Substitutions in a nanobody against ribosomal protein eL14

The surface that this nanobody covered, on a eukaryotic protein containing a large ribosomal subunit eL14 domain, consisted of a short loop and one face of the adjoining helix. The loop ended in a lysine, and the helix presented two glutamates followed by small side chains. Nothing here was measured: every structure and every effect on binding was predicted.

Target sequence: MPFRRYVELGRVAMVNYGPDYGKLVVIVDFIDQNRALVDAPGMVRCQYNFKRLGLTDQVISVGKTPSKEELKAAWDSADVAGTFAASSWGKKLAKRKAKVESTDFSRYKDMVARVKRNRKVRAAMKA

Starting nanobody: EVQLVESGGGVVQPGGSLRLSCVASRIDFRRIAMAWYRQTPGNQRDWLATINARGQAYYADSVKGRFTVSRDNAKNTVYLQMNSLRPEDTALYYCRDNNYDYWGQGTLVTVSS

The predicted pose of the binder on its target:
């Protein structure tokens, strides 16, 4: 079974560099050997170098240069965000994000717990 | 190399129904998404409906509830069932192979009293 992800119309990709880092987009046209035209609901259709895109396994059924209505319908029906979130890649990102956010609050809790433990240890050592 | 041939167009009264067919050749039809568009003179083609290789269908708001797209992979055919037709539905109707960007020559639908 082929496991390679190809650059093709309807391929869902994630932006790997720049201000849109981490956003999901769909390839809707090819500009040249190095660049694709990409789009998503709520964004302005724009060009990206393929090197700035990480291909996902999902391909949605949208033709070349679709209208925004056609793109939104295909995106919503395929549940692009939900499909990515359920993927191995999406799950790894969710775990990393949760760890970072939890780590900020967890660092506070760990600091408080350390202070309490140190007080107990110092008290026990005097005993 | 892909050829798409639409048929089933004609003249129908408002409120009537038509079923369009599009037969595809020289393609692995089971693996492609097919779409229907329509065009009036002087305007761009408007997207109507798409049916993916798995048989899931998506519709433009203007036709949702009135039009139904379906496919028969054994016959390499996609269908557009059009109900409750209105004069505004008068147009040249095209099928499209969304994977390889092939178009048919179109079939004319006229809705008039």
């Amino acid at each position: 079974m082929p496991f390679r992800r190809y650059v093709e119309l309807g391929r869902v990709a994630m932006v790997n560099y720049g201000p849109d880092y981490g956003k999901l987009v769909v390839i809707v046209d090819f500009i040249d050997q190095n660049r694709a035209l990409v789009d998503a609901p709520g964004m302005v259709r724009c060009q990206y170098n393929f090197k700035r895109l990480g291909l996902t396994d999902q391909v949605i059924s949208v033709g070349k240069t679709p209208s925004k209505e056609e793109l939104k319908a295909a995106w919503d029906s395929a549940d692009v965000a939900g499909t990515f979130a359920a993927s191995s890649w999406g799950k790894k990102l969710a775990k990393r994000k949760a760890k970072v956010e939890s780590t900020d609050f967890s660092r506070y809790k760990d600091m408080v717990a350390r202070v309490k433990r140190n007080r107990k240890v110092r008290a026990a050592m005097k005993a | 190399e892909v050829q798409l041939v639409e048929s089933g167009g004609g003249v129908v009264q408002p409120g009537g129904s038509l079923r369009l067919s599009c037969v595809a050749s020289r393609i692995d039809f089971r693996r492609i998404a097919m779409a229907w568009y329509r065009q009036t003179p002087g305007n761009q083609r408007d997207w109507l409906a798409t049916i993916n290789a798995r048989g899931q269908a998506y519709y433009a708001d203007s036709v949702k509830g009135r039009f139904t797209v379906s496919r028969d992979n054994a016959k390499n055919t996609v269908y557009l069932q059009m109900n409750s037709l209105r004069p505004e539905d008068t147009a040249l109707y095209y099928c499209r192979d969304n994977n390889y960007d092939y178009w048919g020559q179109g079939t004319l639908v006229t809705v008039s009293s």

Numbering runs sequentially along each chain and follows no antibody scheme. At the start, binder Ala33, Arg96, Asn98 and Asp101 met the target loop from Ser61 to Lys64. Binder Tyr37, Trp47, Tyr58 and Asp61 met the helix at Glu69, Glu70, Ala73, Ala74 and Ser77. All substitutions were in the binder, and each mutant was built from and compared with the reference, the best design up to that point.

1. With Tyr58His and Asp101Tyr, predicted affinity fell far below that of the reference. Tyr58, in CDR2, had lain against target Ala73, Ala74 and Ser77, and Asp101, in CDR3, against target Lys64. The mutant could not be placed reliably on the target. A smaller, more polar ring may have suited the alanines poorly, or losing the acid near the lysine may have mattered.

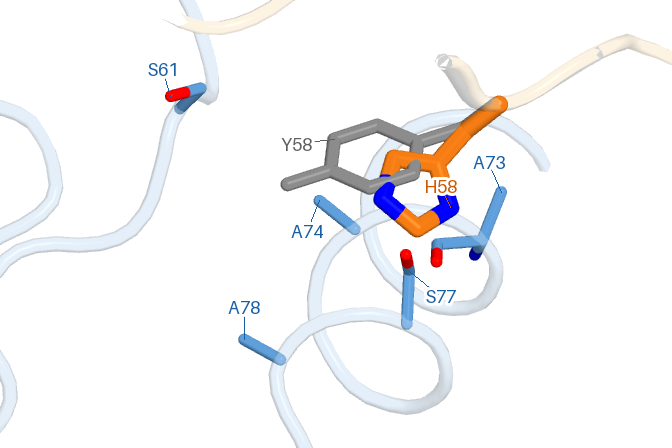
Tyr58His, overlaid on the reference pose near target Ala73, Ala74 and Ser77, with the old side chain gray, the new one orange and target residues blue. Only one of the repeated predictions is pictured each time, with dashes for its possible hydrogen bonds; a bond that most other predictions lack is treated as absent in the text.

2. In silico, Arg54Lys with Tyr58Phe raised affinity, and this mutant became the reference. Neither arginine nor lysine at CDR2 position 54 made a lasting target contact. Phe58 covered target Ala73, Ala74 and Ser77 just as tyrosine had, so the hydroxyl appeared dispensable. A less polar ring may have suited the alanine methyl groups, but the unchanged contacts did not reveal which substitution helped.

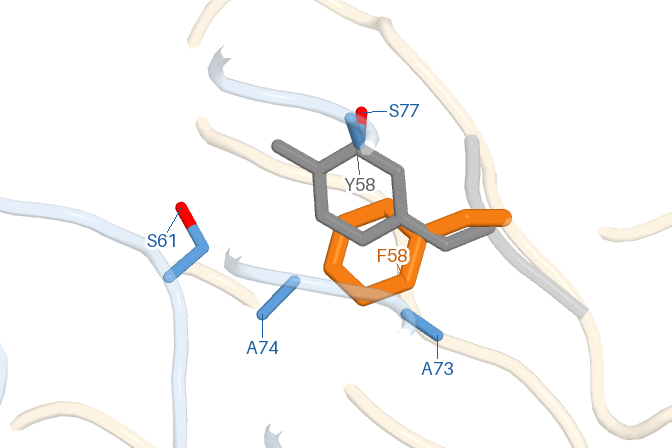
Tyr58Phe beside target Ser61, Ala73, Ala74 and Ser77.

3. Consider Phe58Leu, which sharply lowered predicted affinity relative to the reference. The ring had spanned target Ala73, Ala74 and Ser77, whereas leucine yielded no dependable binding pose. Hydrophobicity alone was evidently insufficient. Such small helix residues form a shallow surface, which a broad, flat ring probably covered better than a branched chain.

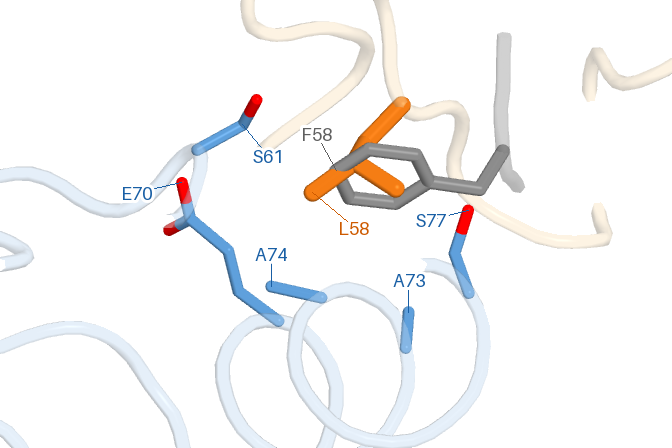
Phe58Leu near target Ala73, Ala74 and Ser77.

4. For predicted binding, Arg96Phe was highly detrimental. Arg96, in CDR3, had rested on target Gly63 and hydrogen-bonded to the backbone of Lys64. With phenylalanine, the binder's position became uncertain. The likely reason was that arginine offers hydrogen-bond donors at the end of a long, flexible chain, while a phenyl ring offers none.

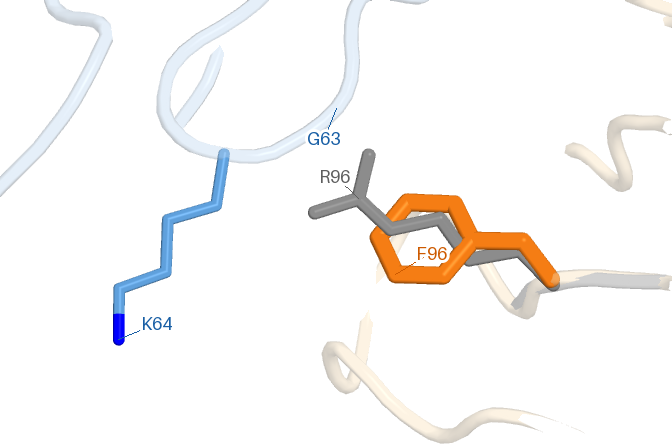
Arg96Phe, overlaid on the reference pose by target Gly63 and Lys64.

5. In a phrase, the forecast for Phe58Leu with Asn99Tyr was much worse. Asn99, in CDR3, had no persistent target contact, while Phe58 had covered the target helix. No trustworthy pose emerged. Phe58Leu had done this alone, so the result showed only that Tyr99 did not compensate for it.

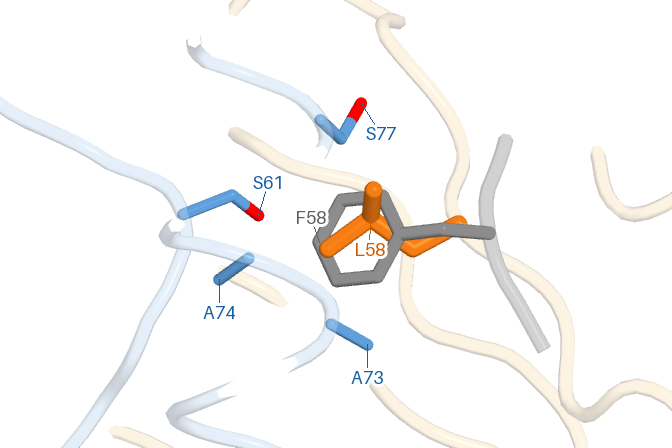
Phe58Leu with target Ser61, Ala73, Ala74 and Ser77.

6. With Ala33Pro, computed affinity diminished versus the reference. Ala33, in CDR1, had only grazed target Ser61, and proline sat against it more fully. However, binder Arg96 lost its hydrogen bond to the target Lys64 backbone, and Asp101 lost contact with that lysine. The bulkier, rigid residue may have shifted the binder along the loop, making a local gain at greater cost elsewhere.

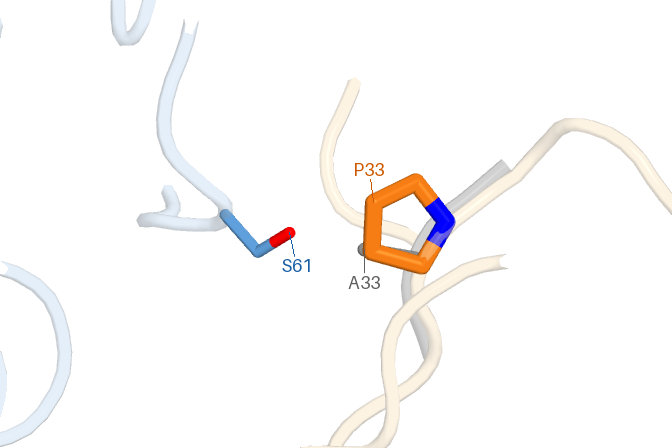
Ala33Pro next to target Ser61.

7. Ala33Leu with Asp101Phe was expected to lower affinity greatly. Leu33 reached both target Ser61 and Val62, Phe101 still lay against Lys64, and binder Asn52 gained a hydrogen bond to Ser61. Yet Phe58 came away from target Ala73 and Ala74, and the Arg96 hydrogen bond disappeared. As with proline, extra bulk at position 33 may have displaced other contacts, although Phe101 could also have been responsible.

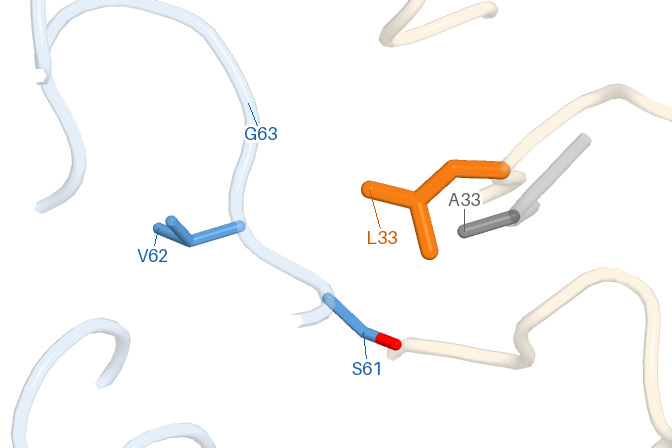
Ala33Leu beside target Ser61, Val62 and Gly63.

8. Consider Asn52Phe with Phe58Ile: modelled affinity dropped steeply. At CDR2 position 52, asparagine had scarcely reached target Ser61, while phenylalanine contacted both Ser61 and Ser77. Ile58 kept target Ala73 and Ala74 but lost Ser77. A new ring at 52 thus did not make up for removing the one at 58, and may itself have been unfavorable between two polar serines.

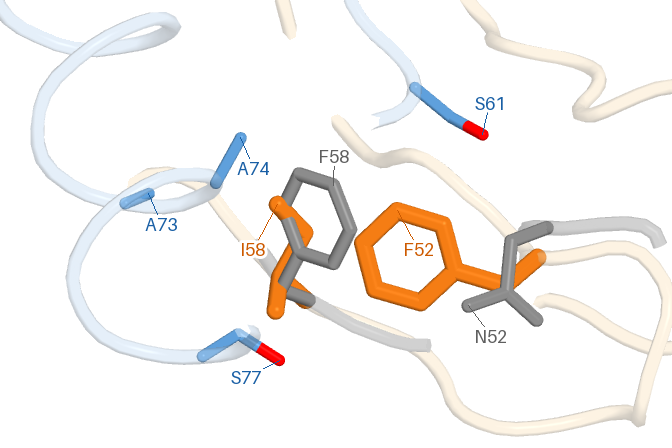
Asn52Phe and Phe58Ile near target Ser61, Ala73, Ala74 and Ser77.

9. For predicted binding, Asn52Asp with Ala57Pro was beneficial, and both were carried into the new reference. Asp52 only brushed target Ser61, as asparagine had, and CDR2 position 57 had no stable target contact before or after. The contacts did not explain the gain. Proline might have stiffened CDR2 beside Phe58, but neither substitution was tested alone.

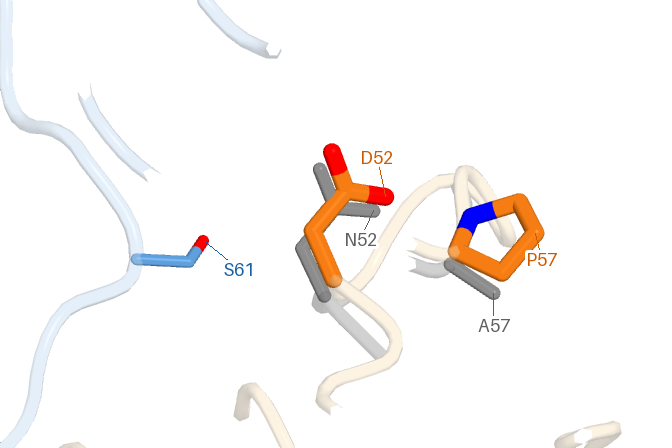
Asn52Asp and Ala57Pro, shown with target Ser61.

10. The computed verdict on Asp52Glu with Asn98Tyr was far worse. Asp52 had been at the margin of target Ser61, and Asn98, in CDR3, had lain on target Val62 and Gly63. The mutant had no convincing pose. Both side chains grew, so crowding against the loop was plausible, though it could not be assigned to either.

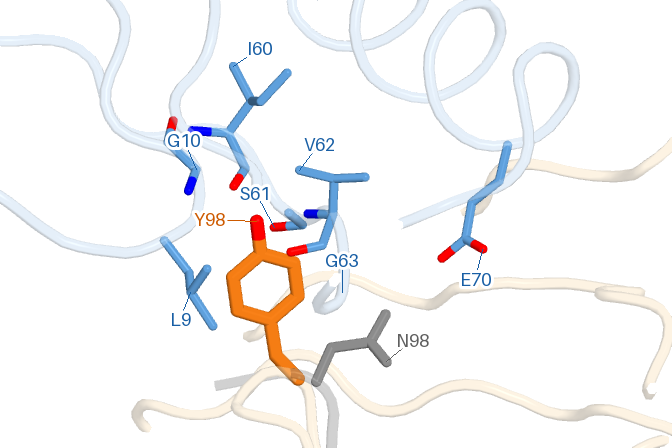
Asn98Tyr, overlaid on the reference pose near target Ser61, Val62, Gly63 and Glu70.

11. With Asn98Leu, predicted affinity improved, and the mutant became the reference. Leucine contacted the same target residues as asparagine, Val62 and Gly63. The two side chains branch at the same carbon, so this substitution roughly preserved shape while replacing a polar amide with hydrocarbon. That probably made a better match for the valine and for the exposed surface at the glycine.

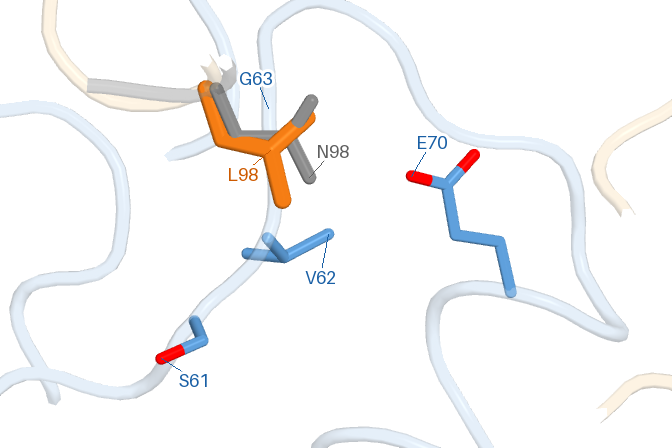
Asn98Leu beside target Val62 and Gly63.

12. In silico, Phe58Val with Leu98Val lowered affinity by a wide margin. Phe58 had by then been contacting target Ser61, Ala73, Ala74 and Ser77, of which valine kept only Ala73. Val98 retained target Val62 but lost Gly63, and binder Asp101 left Lys64. Both replacements were hydrophobic, but they seemed too short to cover their patches.

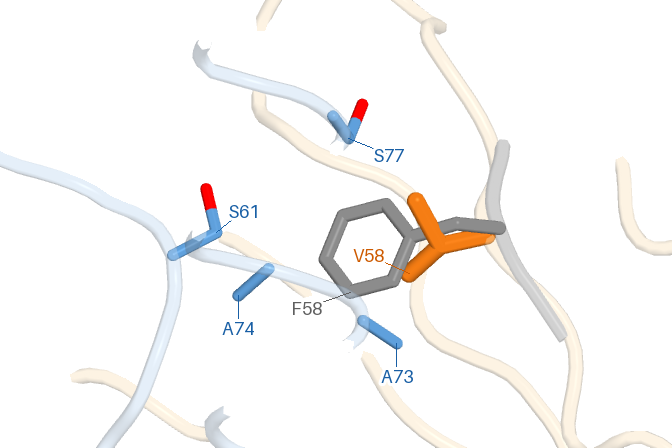
Phe58Val near target Ser61, Ala73, Ala74 and Ser77.

13. Consider Leu98Gly with Asp101Met, for which expected affinity was greatly lowered. Position 98 gave up target Val62 and Gly63, position 101 gave up Lys64, and the Arg96 hydrogen bond was lost. Binder Tyr100 instead settled on Val62 and Gly63 and hydrogen-bonded to the Val62 backbone. CDR3 had apparently rearranged, perhaps helped by glycine's flexibility, but the new contacts did not offset the losses.

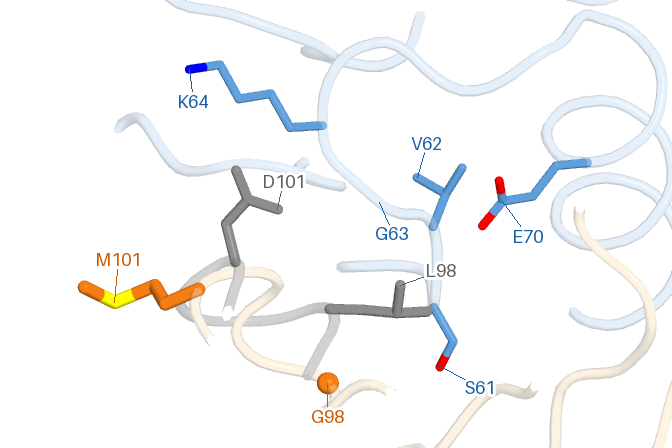
Leu98Gly and Asp101Met along the target loop from Ser61 to Lys64.

14. For modelled binding, Leu98Ile was detrimental. Isoleucine kept target Val62 but lost Gly63, and binder Asp101 again parted from target Lys64. Since leucine and isoleucine are isomers, shape was the likely cause. Isoleucine branches next to the backbone, as does valine, and the same two contacts had disappeared in the Val98 mutant.

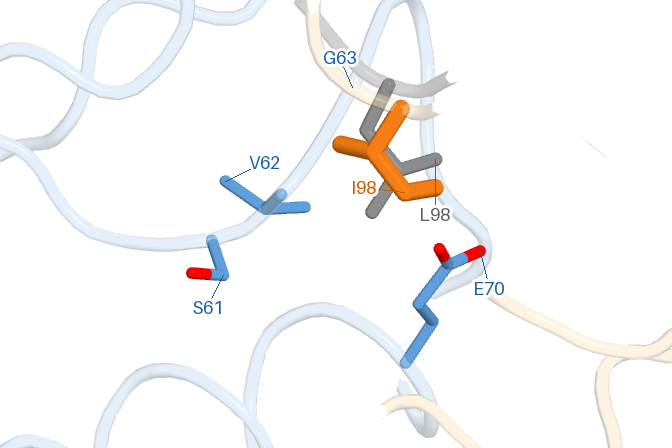
Leu98Ile next to target Val62 and Gly63.

15. Summed up briefly, the prediction for Arg96Glu with Asp101Glu was much worse. The reference had held target Lys64 through the Arg96 hydrogen bond and the Asp101 contact, while the mutant found no reliable pose. An acid might seem attractive near a lysine, but a charged glutamate cannot donate a hydrogen bond to the backbone. This agreed with Arg96Phe, although Glu101 may have contributed.

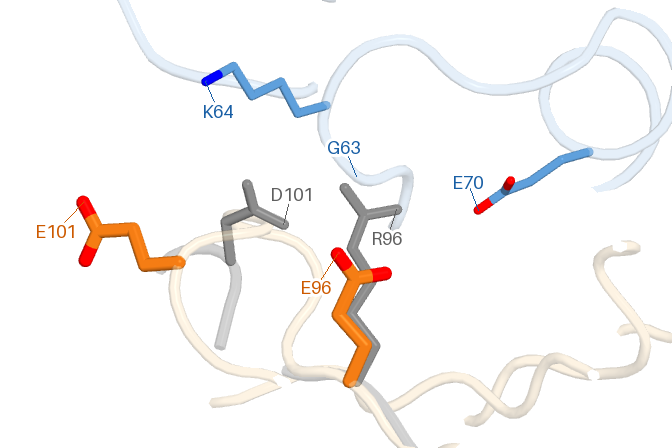
Arg96Glu and Asp101Glu, overlaid on the reference pose near target Gly63, Lys64 and Glu70.

16. With Leu98Gln and Asp101Glu, predicted affinity declined from that of the reference. Gln98 preserved the contacts with target Val62 and Gly63, and Glu101 stayed against Lys64 and added a salt bridge to it. However, the Arg96 hydrogen bond was lost. The salt bridge, perhaps weakened by exposure to water, apparently did not repay that loss and the return of a polar residue at 98.

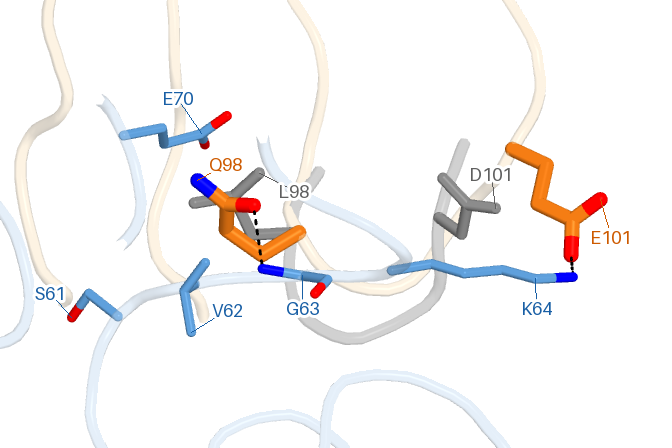
Leu98Gln and Asp101Glu beside target Val62, Gly63 and Lys64.

The best design overall was mutant 11, which carried Asn52Asp, Arg54Lys, Ala57Pro, Tyr58Phe and Asn98Leu. Its predicted binding was far better than that of the starting nanobody, and its interface was modelled with confidence.

Final nanobody: EVQLVESGGGVVQPGGSLRLSCVASRIDFRRIAMAWYRQTPGNQRDWLATIDAKGQPFYADSVKGRFTVSRDNAKNTVYLQMNSLRPEDTALYYCRDLNYDYWGQGTLVTVSS

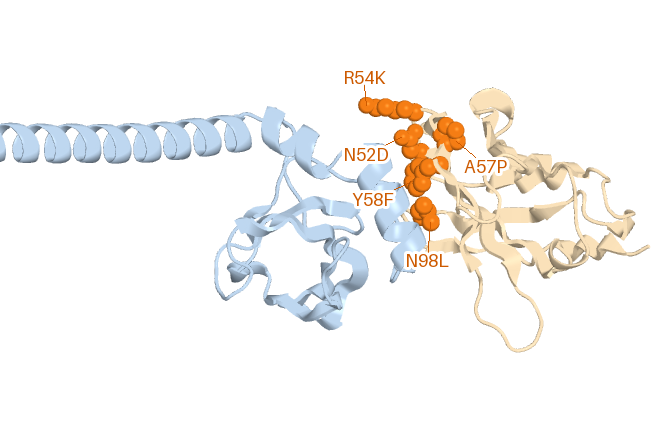
The whole final complex, with the target pale blue, the binder pale orange and side chains that differ from the start as orange spheres.

On the target helix, the predictions favored a broad aromatic ring at binder position 58, with phenylalanine covering Ala73, Ala74, Ser77 and nearby Ser61. Binder Gln56 added a hydrogen bond to Ser77. In the framework, Trp47 lay on target Glu69, Glu70 and Ala73, Tyr37 hydrogen-bonded to Glu70, and Asp61 made a backbone hydrogen bond with Glu69 despite their like charges. These four supporting residues were never varied.

On the target loop, the predictions favored binder Arg96 bonding to the Lys64 backbone, leucine at 98 over Val62 and Gly63, and a small alanine at 33 beside Ser61. Asp101 against Lys64 seemed worth keeping, though it was never changed alone. The predictions argued against aliphatic residues at 58, beta-branched residues at 98, extra bulk at 33, and any new contact gained at the expense of the Arg96 hydrogen bond.